# Exploring nanobody changes against a response regulator receiver protein

The target, a response regulator receiver protein from Pseudomonadota: MMSKQVLYVEDNEDNVYMLSRRLKRKGWEVDVAFTGEDGVKMASDKAYDLILMDLSLPGIDGWQATQILRDKGVATPIIALSAHAMQEHIDQAISAGANDFDSKPVDFTRLLEKMSKLGE

The starting nanobody, numbered sequentially along its chain: QGQLVESGGGLVQPGGSLRLSCADAGDTFSRNAMAWYRQAPGKERELVARISSSGITFYADFVKGRFTISRDNAKSTLYLQMNSLKPEDTAMYYCARFPMPGILSILTYWGQGTRVTVSA

Predicted complex (target, then binder):
């Protein structure tokens, strides 16, 4: 079985560094997009097992990026990530096409469990 | 194609309860976010509740704690427990699977629905 490949869409370099290192130690191959536009392009051009989509992105935000991917027919599982876990924001992410949601700051054990189940 | 089949509707008195079920024939149920919608005669379909793949729930304001969305991934079945039913809850109830490839339109991945009638 080949390593699972995840696309992590996040504009904050410190968040990218911290989470990517932890995921790599758990056997994930991690590609990073720093904008929603780059995330859409990368997820359209390569078949990932999972996408981690931060909702607060420069340019097009994570809700818009998620919707665009679904409009393009990309079925890859998406976990939306947000520091503001208001019910409306969670519902908007699911409505845009996210499979699940998790809060920031990241609880790594909880997030990894969701990732493992969606990436099966 | 993963057909969705709703059941459990019926005629009930105000204050009564019903449990709706939605069987998903597809292989991907555990990865999908799911929702219940309803449509009363002459009205647009409206969201009742959503549930993420890991069980995070959202309810429309009119639910006011009366309904509970749940899922059984082992049986690929979505549920809606409806308590304290009111005549205004009379409608066709539909389940929906997310993500919906390409569009979030009325040409959606709905079942045929199950009718709930709450007689005055």
């Amino acid at each position: 079985m080949m390593s699972k490949q995840v696309l992590y869409v996040e504009d904050n370099e410190d968040n990218v560094y911290m989470l990517s290192r932890r995921l790599k130690r758990k056997g994930w191959e991690v590609d990073v997009a720093f904008t929603g536009e780059d995330g859409v392009k990368m997820a359209s051009d390569k078949a990932y097992d999972l996408i981690l989509m931060d909702l607060s992105l420069p340019g097009i935000d994570g809700w818009q990026a998620t919707q665009i991917l679904r409009d393009k027919g990309v079925a890859t599982p998406i976990i939306a990530l947000s520091a503001h876990a208001m019910q409306e924001h969670i519902d908007q992410a699911i409505s845009a096409g996210a499979n699940d949601f998790d809060s920031k700051p990241v609880d790594f054990t909880r997030l990894l469990e969701k990732m493992s189940k969606l990436g099966e | 194609q993963g057909q969705l089949v709703e059941s459990g509707g019926g005629l009930v008195q105000p204050g009564g309860s019903l449990r709706l079920s939605c069987a998903d024939a597809g292989d991907t149920f555990s990865r999908n976010a799911m929702a219940w919608y309803r449509q009363a005669p002459g009205k647009e379909r409206e969201l009742v509740a959503r549930i993420s793949s890991s069980g995070i729930t959202f309810y429309a304001d009119f639910v006011k704690g009366r309904f509970t969305i749940s899922r059984d991934n082992a049986k690929s079945t979505l549920y809606l427990q409806m308590n304290s039913l009111k005549p205004e809850d009379t409608a066709m109830y539909y389940c929906a699977r997310f993500p919906m490839p390409g569009i979030l339109s009325i040409l959606t991945y709905w079942g045929q629905g199950t009718r709930v009638t709450v007689s005055a």

All structures and binding changes described here are computational predictions, not experimental observations.

## 1. F58N

Does F58N make the nanobody less effective at binding the target?

Result: Yes, it is predicted to be less effective. In the starting design, our first baseline, F58 in CDR2 rests against Q87 and D91 on a target helix. With asparagine there, the nanobody has no reliable placement. The small polar amide probably cannot replace the ring's broad packing surface, and F58 stays.

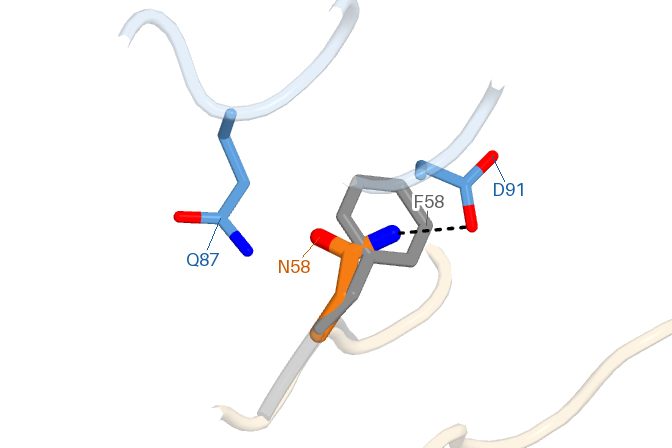
F58N beside target Q87 and D91, with the old side chain in gray, the new one in orange and target residues in blue. Each close-up shows one of several predicted models, with close polar atoms joined by dashes; some don't hold up in repeat predictions, and the text doesn't count them.

## 2. S53K+S54D

Does the S53K+S54D mutant hold the target more tightly?

Result: Seemingly not; its predicted grip loosens. Both CDR2 serines hydrogen-bond to target D100, and S53 also bonds to the backbone of target N99. The mutant finds no convincing pose. Lysine may be too long, and aspartate may repel target D100, but the two effects cannot be separated.

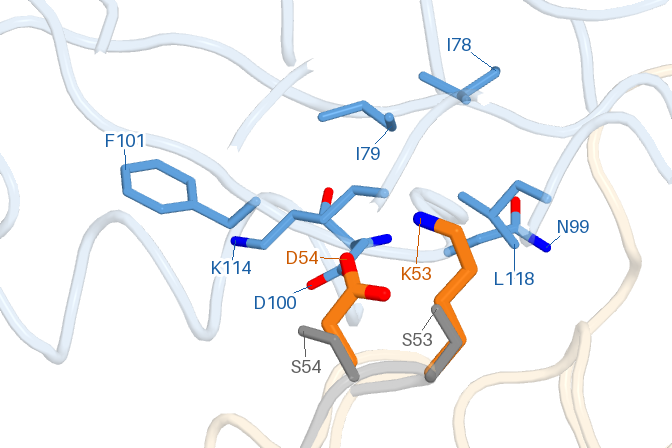
S53K+S54D overlaid on the baseline pose, near target N99, D100 and K114.

## 3. A33N+S52Y

Is binding worse or better with A33N+S52Y?

Result: Worse, by prediction. A33 in CDR1 only grazes target I94, A98 and N99, while S52 in CDR2 sits against target D100 and hydrogen-bonds to it. Both changes add bulk, so crowding is plausible, though the mutant's position is too uncertain to show it.

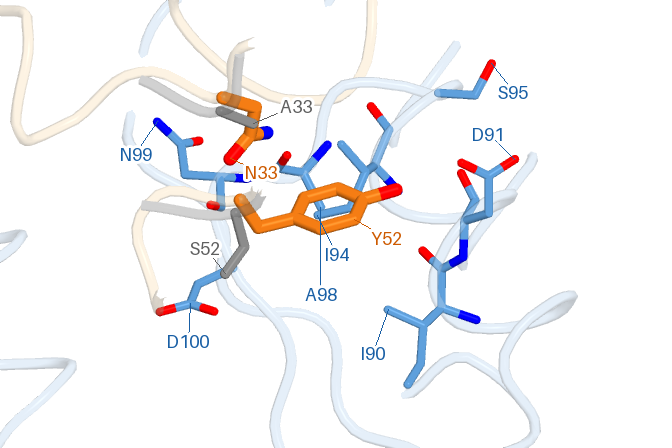
A33N+S52Y on the baseline pose, with target I94, A98, N99 and D100.

## 4. P99L+G102E

Would P99L+G102E be a stronger or a weaker candidate for binding?

Result: Weaker, the prediction suggests. In CDR3, P99 lies against target G97, and G102 makes a backbone-to-backbone hydrogen bond with target R70. No dependable complex emerges for the mutant. Proline restricts the backbone and glycine permits unusual turns, so replacing both may reshape the loop.

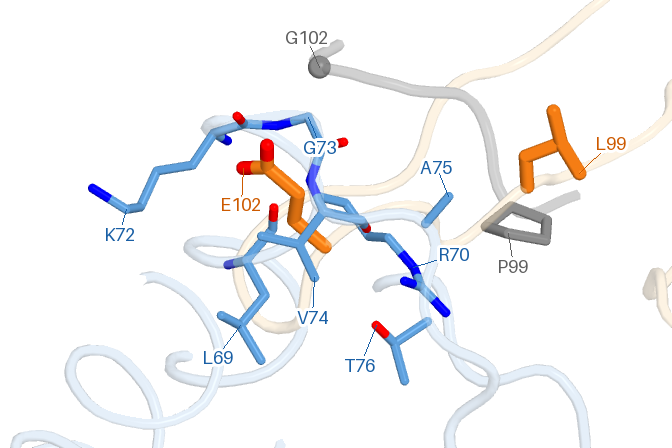
P99L+G102E on the baseline pose, near target R70, G73 and A75.

## 5. A33L+F58M

How does A33L+F58M compare with the baseline in affinity?

Result: Its predicted affinity falls short. Leucine adds bulk where the binder's A33 skims the target, and flexible methionine replaces the flat ring lying on target Q87 and D91. Either could spoil the fit, and the new contacts are uncertain. The starting design remains the baseline.

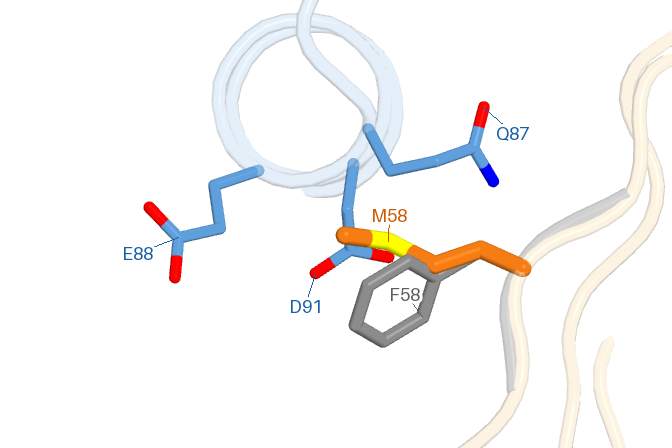
F58M on the baseline pose, beside target Q87, E88 and D91.

## 6. R31K+P101R

Does R31K+P101R render the nanobody less effective at binding?

Result: No, it is predicted to be more effective, and it becomes the baseline. In CDR1, K31 preserves arginine's positive charge, its packing against target L118 and its backbone hydrogen bond to target N99. Its other hydrogen bond moves from the backbone of target L118 to that of E120. In CDR3, P101 only brushes target R70, whereas R101 packs against target A75. Either change, or both, could supply the gain.

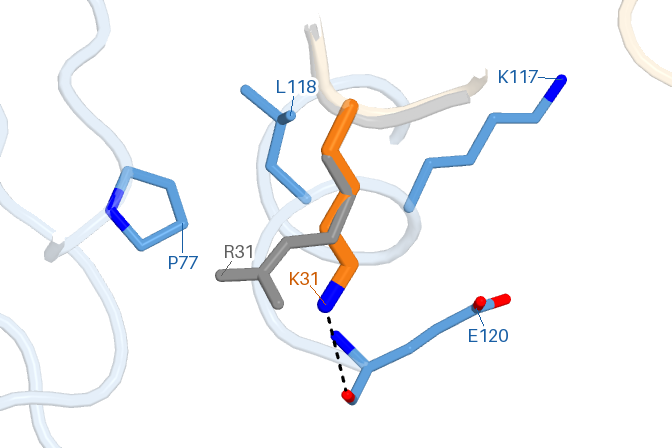
R31K beside target K117, L118 and E120.

## 7. S54K+P99N

Does S54K+P99N give a tighter hold on the target?

Result: Seemingly not; the modelled grip loosens greatly. In the new baseline, binder S54 bonds to target D100 and touches K114, while binder P99 meets target R70 and G97. The mutant has no settled pose. Lysine may crowd the site or repel target K114, and asparagine gives up proline's rigidity.

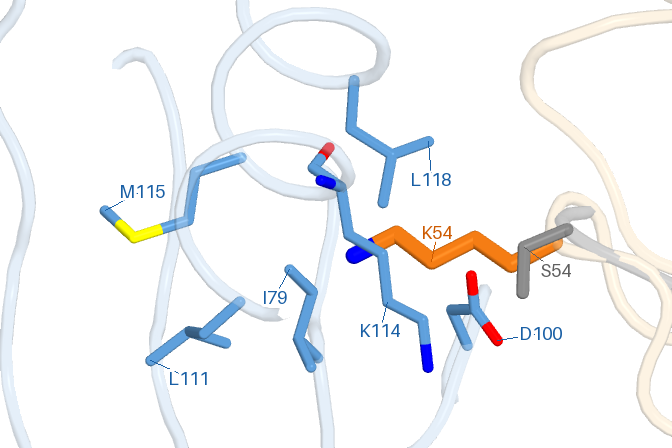
S54K on the baseline pose, near target D100, K114 and L118.

## 8. K31F+F58H

Is binding worse or better with K31F+F58H?

Result: Far worse, as computed. Phenylalanine lacks the amino group that binder K31 can offer the backbone of target E120. Histidine brings a smaller, more polar ring to target Q87 and D91. Both are plausible costs, but there is no trustworthy pose to check them against.

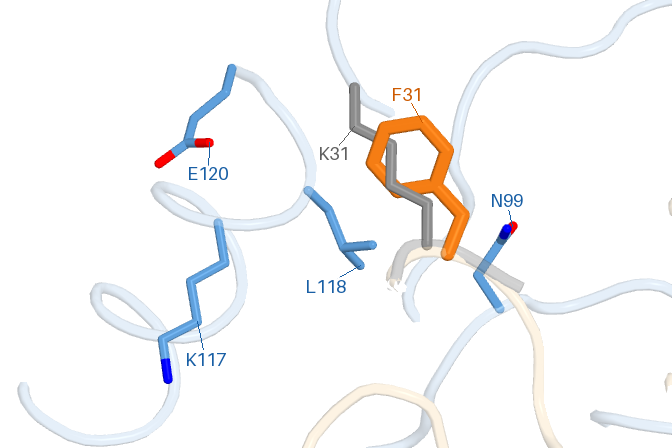
K31F with target N99, K117, L118 and E120.

## 9. S54T

Would S54T make a stronger or a weaker binder?

Result: Much weaker, according to the prediction. Threonine retains a hydroxyl like the one binder S54 presents to target D100, yet the nanobody can no longer be placed reliably. The extra methyl group may not fit beside target D100 and K114, or may strain the CDR2 turn. Even a conservative change can be costly in a snug site.

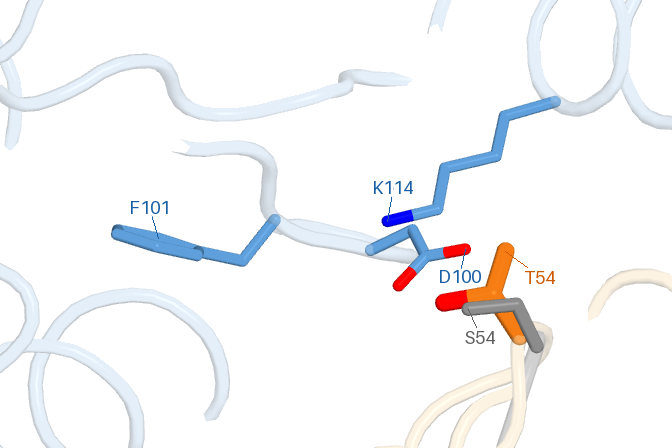
S54T on the baseline pose, beside target D100, F101 and K114.

## 10. P99A

How does the affinity of P99A compare with the baseline's?

Result: It is predicted to fall far short. This change isolates the binder proline that rests on target R70 and G97, and without it no clear binding pose emerges. Alanine is small, so crowding is unlikely. The ring probably matters for packing, for holding CDR3 in shape, or both.

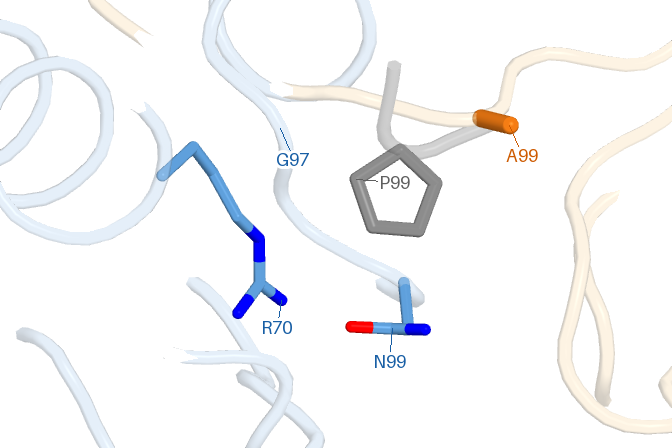
P99A beside target R70, G97 and N99.

## 11. K31V

Does K31V make the nanobody less effective at binding?

Result: Yes, it is expected to be less effective. Binder V31 keeps the backbone hydrogen bond to target N99 and still packs against L118, but the bond to the backbone of target E120 disappears. The position appears to reward a long side chain with a hydrogen-bond donor at its tip, and K31 stays.

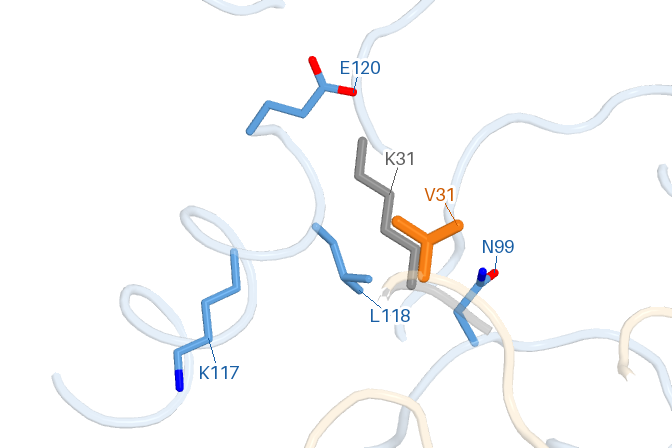
K31V with target N99, L118 and E120.

## 12. F58I+P99L

Does the F58I+P99L mutant hold on more tightly?

Result: Seemingly not; its computed grip is far looser. The binder loses the aromatic ring against target Q87 and D91 and the proline against target R70 and G97, leaving its placement unclear. Both replacements are hydrophobic, which suggests that shape matters at one or both sites.

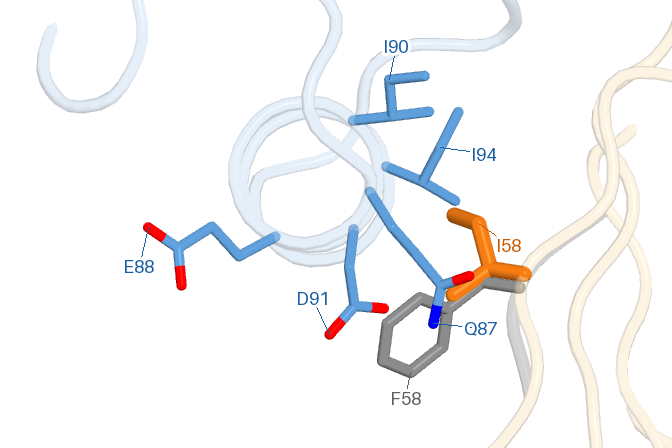
F58I near target Q87, I90, D91 and I94.

## 13. L104F

Is binding worse or better with L104F?

Result: Better, by prediction, so F104 joins K31 and R101 in the baseline. Neither leucine nor phenylalanine at this CDR3 position touches the target consistently, so the contacts do not explain the gain. The larger ring might support the loop from within the nanobody, but that is conjecture.

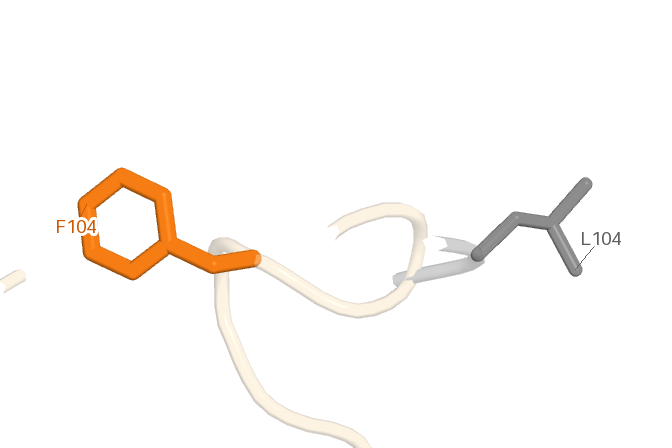
L104F with the old binder overlaid on the new pose and no target residue close enough to draw.

## 14. P99S

Would P99S be a stronger or a weaker candidate?

Result: Far weaker, it seems from the prediction. Small, polar serine replaces the binder's ring against target R70 and G97, and the complex becomes ill-defined. Like alanine, it frees a backbone that proline restrains, which strengthens the inference that this position needs proline's particular shape.

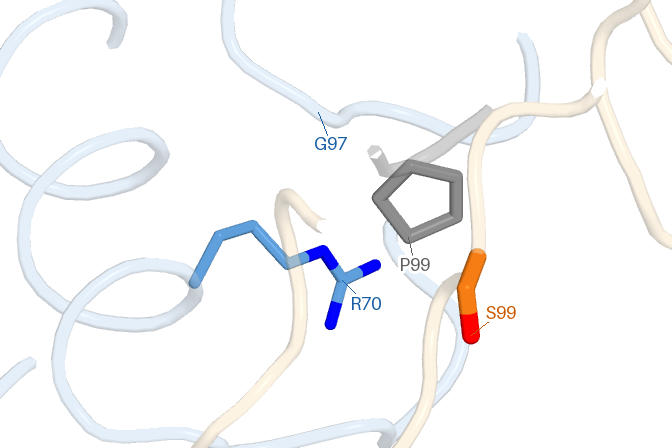
P99S on the baseline pose, beside target R70 and G97.

## 15. R50Y+S52D

How does R50Y+S52D measure up to the baseline in affinity?

Result: Its modelled affinity falls far short. In the baseline, R50 in CDR2 forms a salt bridge with target D91 and lies along I94 and S95, while binder S52 bonds to target D100. The mutant shifts its pose. Its Y50 packs against target I90 and F101 instead, and its D52 gains a salt bridge to target K114 but sits near the like-charged D100.

Binder A33 and S54 pick up contacts, while K31 loses its bonds to target N99 and E120, and binder S53 loses its backbone pairing with target N99. The new contacts apparently do not repay those losses.

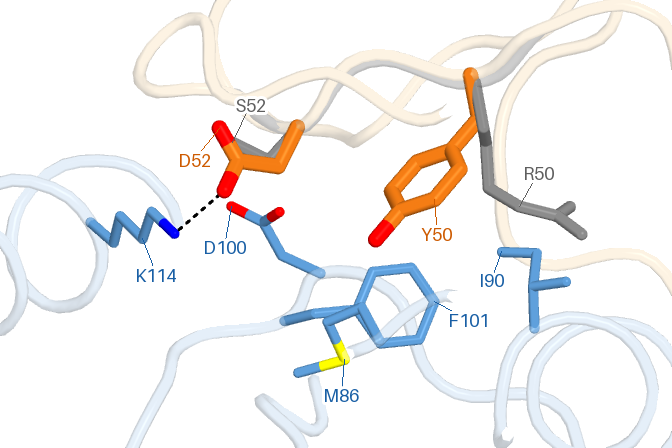
R50Y+S52D with the old binder overlaid on the new pose, near target I90, D100, F101 and K114.

## 16. I103L

Does I103L leave the nanobody less effective at binding?

Result: Yes, less effective in the prediction. I103 in CDR3 lightly touches target G73, and leucine makes similarly faint contact with target R70 and G73. That difference does not explain the loss, though isoleucine's branching near the backbone may suit the loop better.

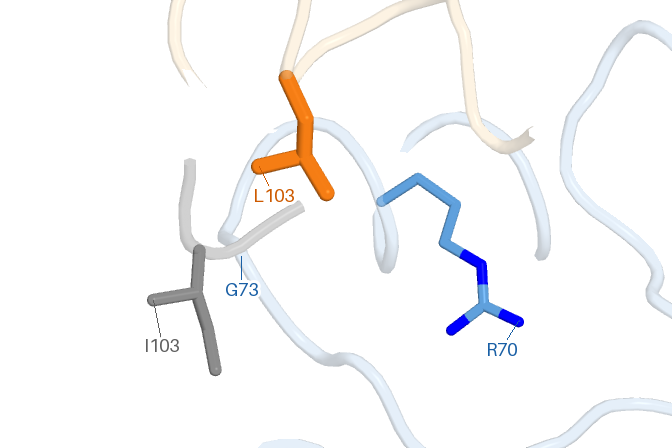
I103L with the old binder overlaid on the new pose, beside target R70 and G73.

## 17. S53K+R101I

Does S53K+R101I tighten the hold on the target?

Result: Seemingly not; the predicted hold weakens sharply. Binder S53 hydrogen-bonds to target N99 and D100, whereas binder R101 in this baseline only skims target Q67, R70 and D71. The mutant has no credible pose. Both mutants carrying S53K fare poorly, making lysine's bulk a suspect, but neither tests it alone.

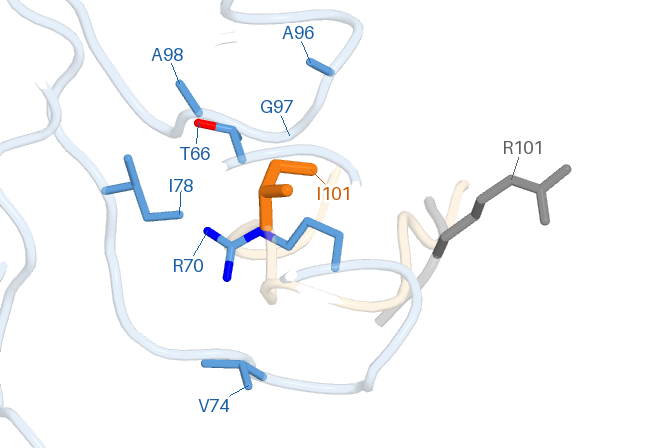
R101I on the baseline pose, near target R70, V74 and G97.

## 18. F58L+G102A

Is binding worse or better with F58L+G102A?

Result: Much worse, as modelled. Leucine removes the flat face lying on target Q87 and D91. Alanine adds a methyl group to binder G102, which here just grazes target R70, and may hinder the CDR3 turn. The mutant's pose is uncertain, and either change could be responsible.

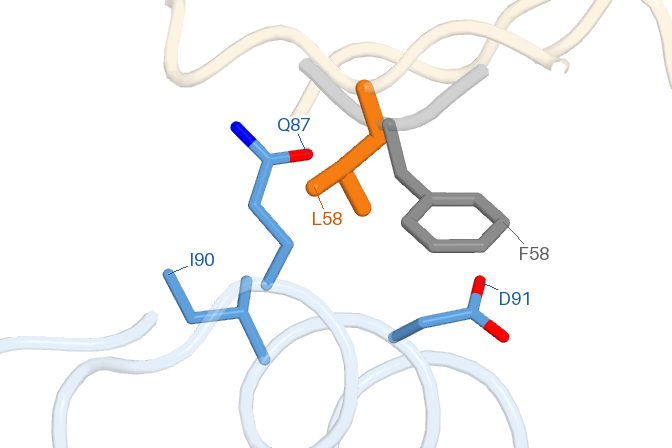
F58L beside target Q87, I90 and D91.

## 19. F58Y+R101L

Would F58Y+R101L be a stronger or a weaker candidate for binding?

Result: Stronger, the prediction suggests, and both changes are kept. Binder Y58 preserves the aromatic packing against target Q87 and D91. Where binder R101 makes only glancing contact, L101 settles against target R70, G73 and A75. Nearby, binder G102 regains its backbone hydrogen bond with target R70, and binder I103 now packs against target G73.

An uncharged side chain may sit more comfortably beside target R70 and help CDR3 close in. Still, the changes arrive together, so neither can take sole credit.

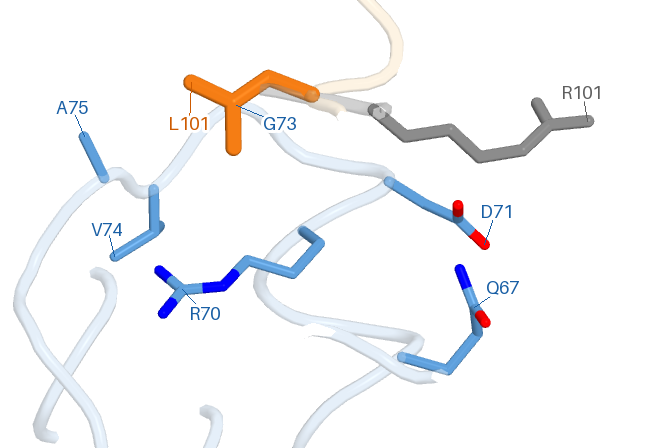
R101L with target R70, G73 and A75.

## What this target wants from a binder

The best design overall carries R31K+F58Y+R101L+L104F. It is predicted to bind far better than the start, with moderate confidence in its modelled interface.

Its sequence: QGQLVESGGGLVQPGGSLRLSCADAGDTFSKNAMAWYRQAPGKERELVARISSSGITYYADFVKGRFTISRDNAKSTLYLQMNSLKPEDTAMYYCARFPMLGIFSILTYWGQGTRVTVSA

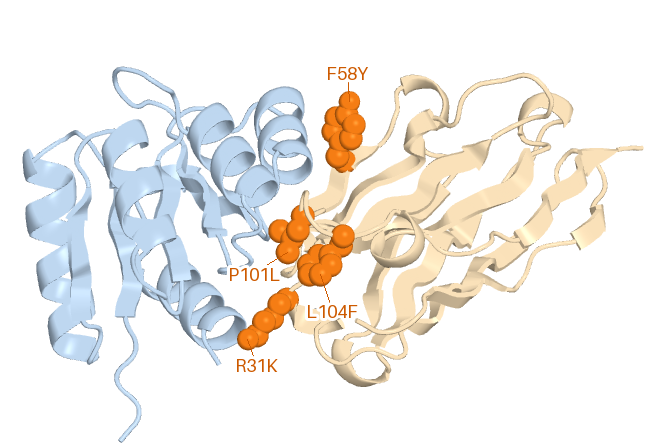
The whole final complex, with the target in pale blue, the binder in pale orange and side chains that differ from the start as orange spheres.

The predictions favor small hydrogen-bonding side chains around target N99 and D100, supplied by binder S52, S53 and S54. Avoid bulk or negative charge here; even threonine at 54 is costly. At binder position 31, they favor a long hydrogen-bond donor such as lysine, which can lie against target L118 and reach the backbone of E120.

Along the target helix, they favor keeping binder R50 paired with target D91, and phenylalanine or tyrosine at 58 against target Q87 and D91. Every mutant with another residue at 58 fares worse, although only asparagine is tested alone. Binder I56, never varied, adds hydrophobic packing against target I90 and F101.

In CDR3, the favored arrangement keeps P99, G102 and I103, with leucine at 101 against target R70 and the neighboring loop. Phenylalanine at 104 helps without steady target contact. The clearest warning in this loop is against replacing P99, where even a small side chain greatly weakens predicted binding.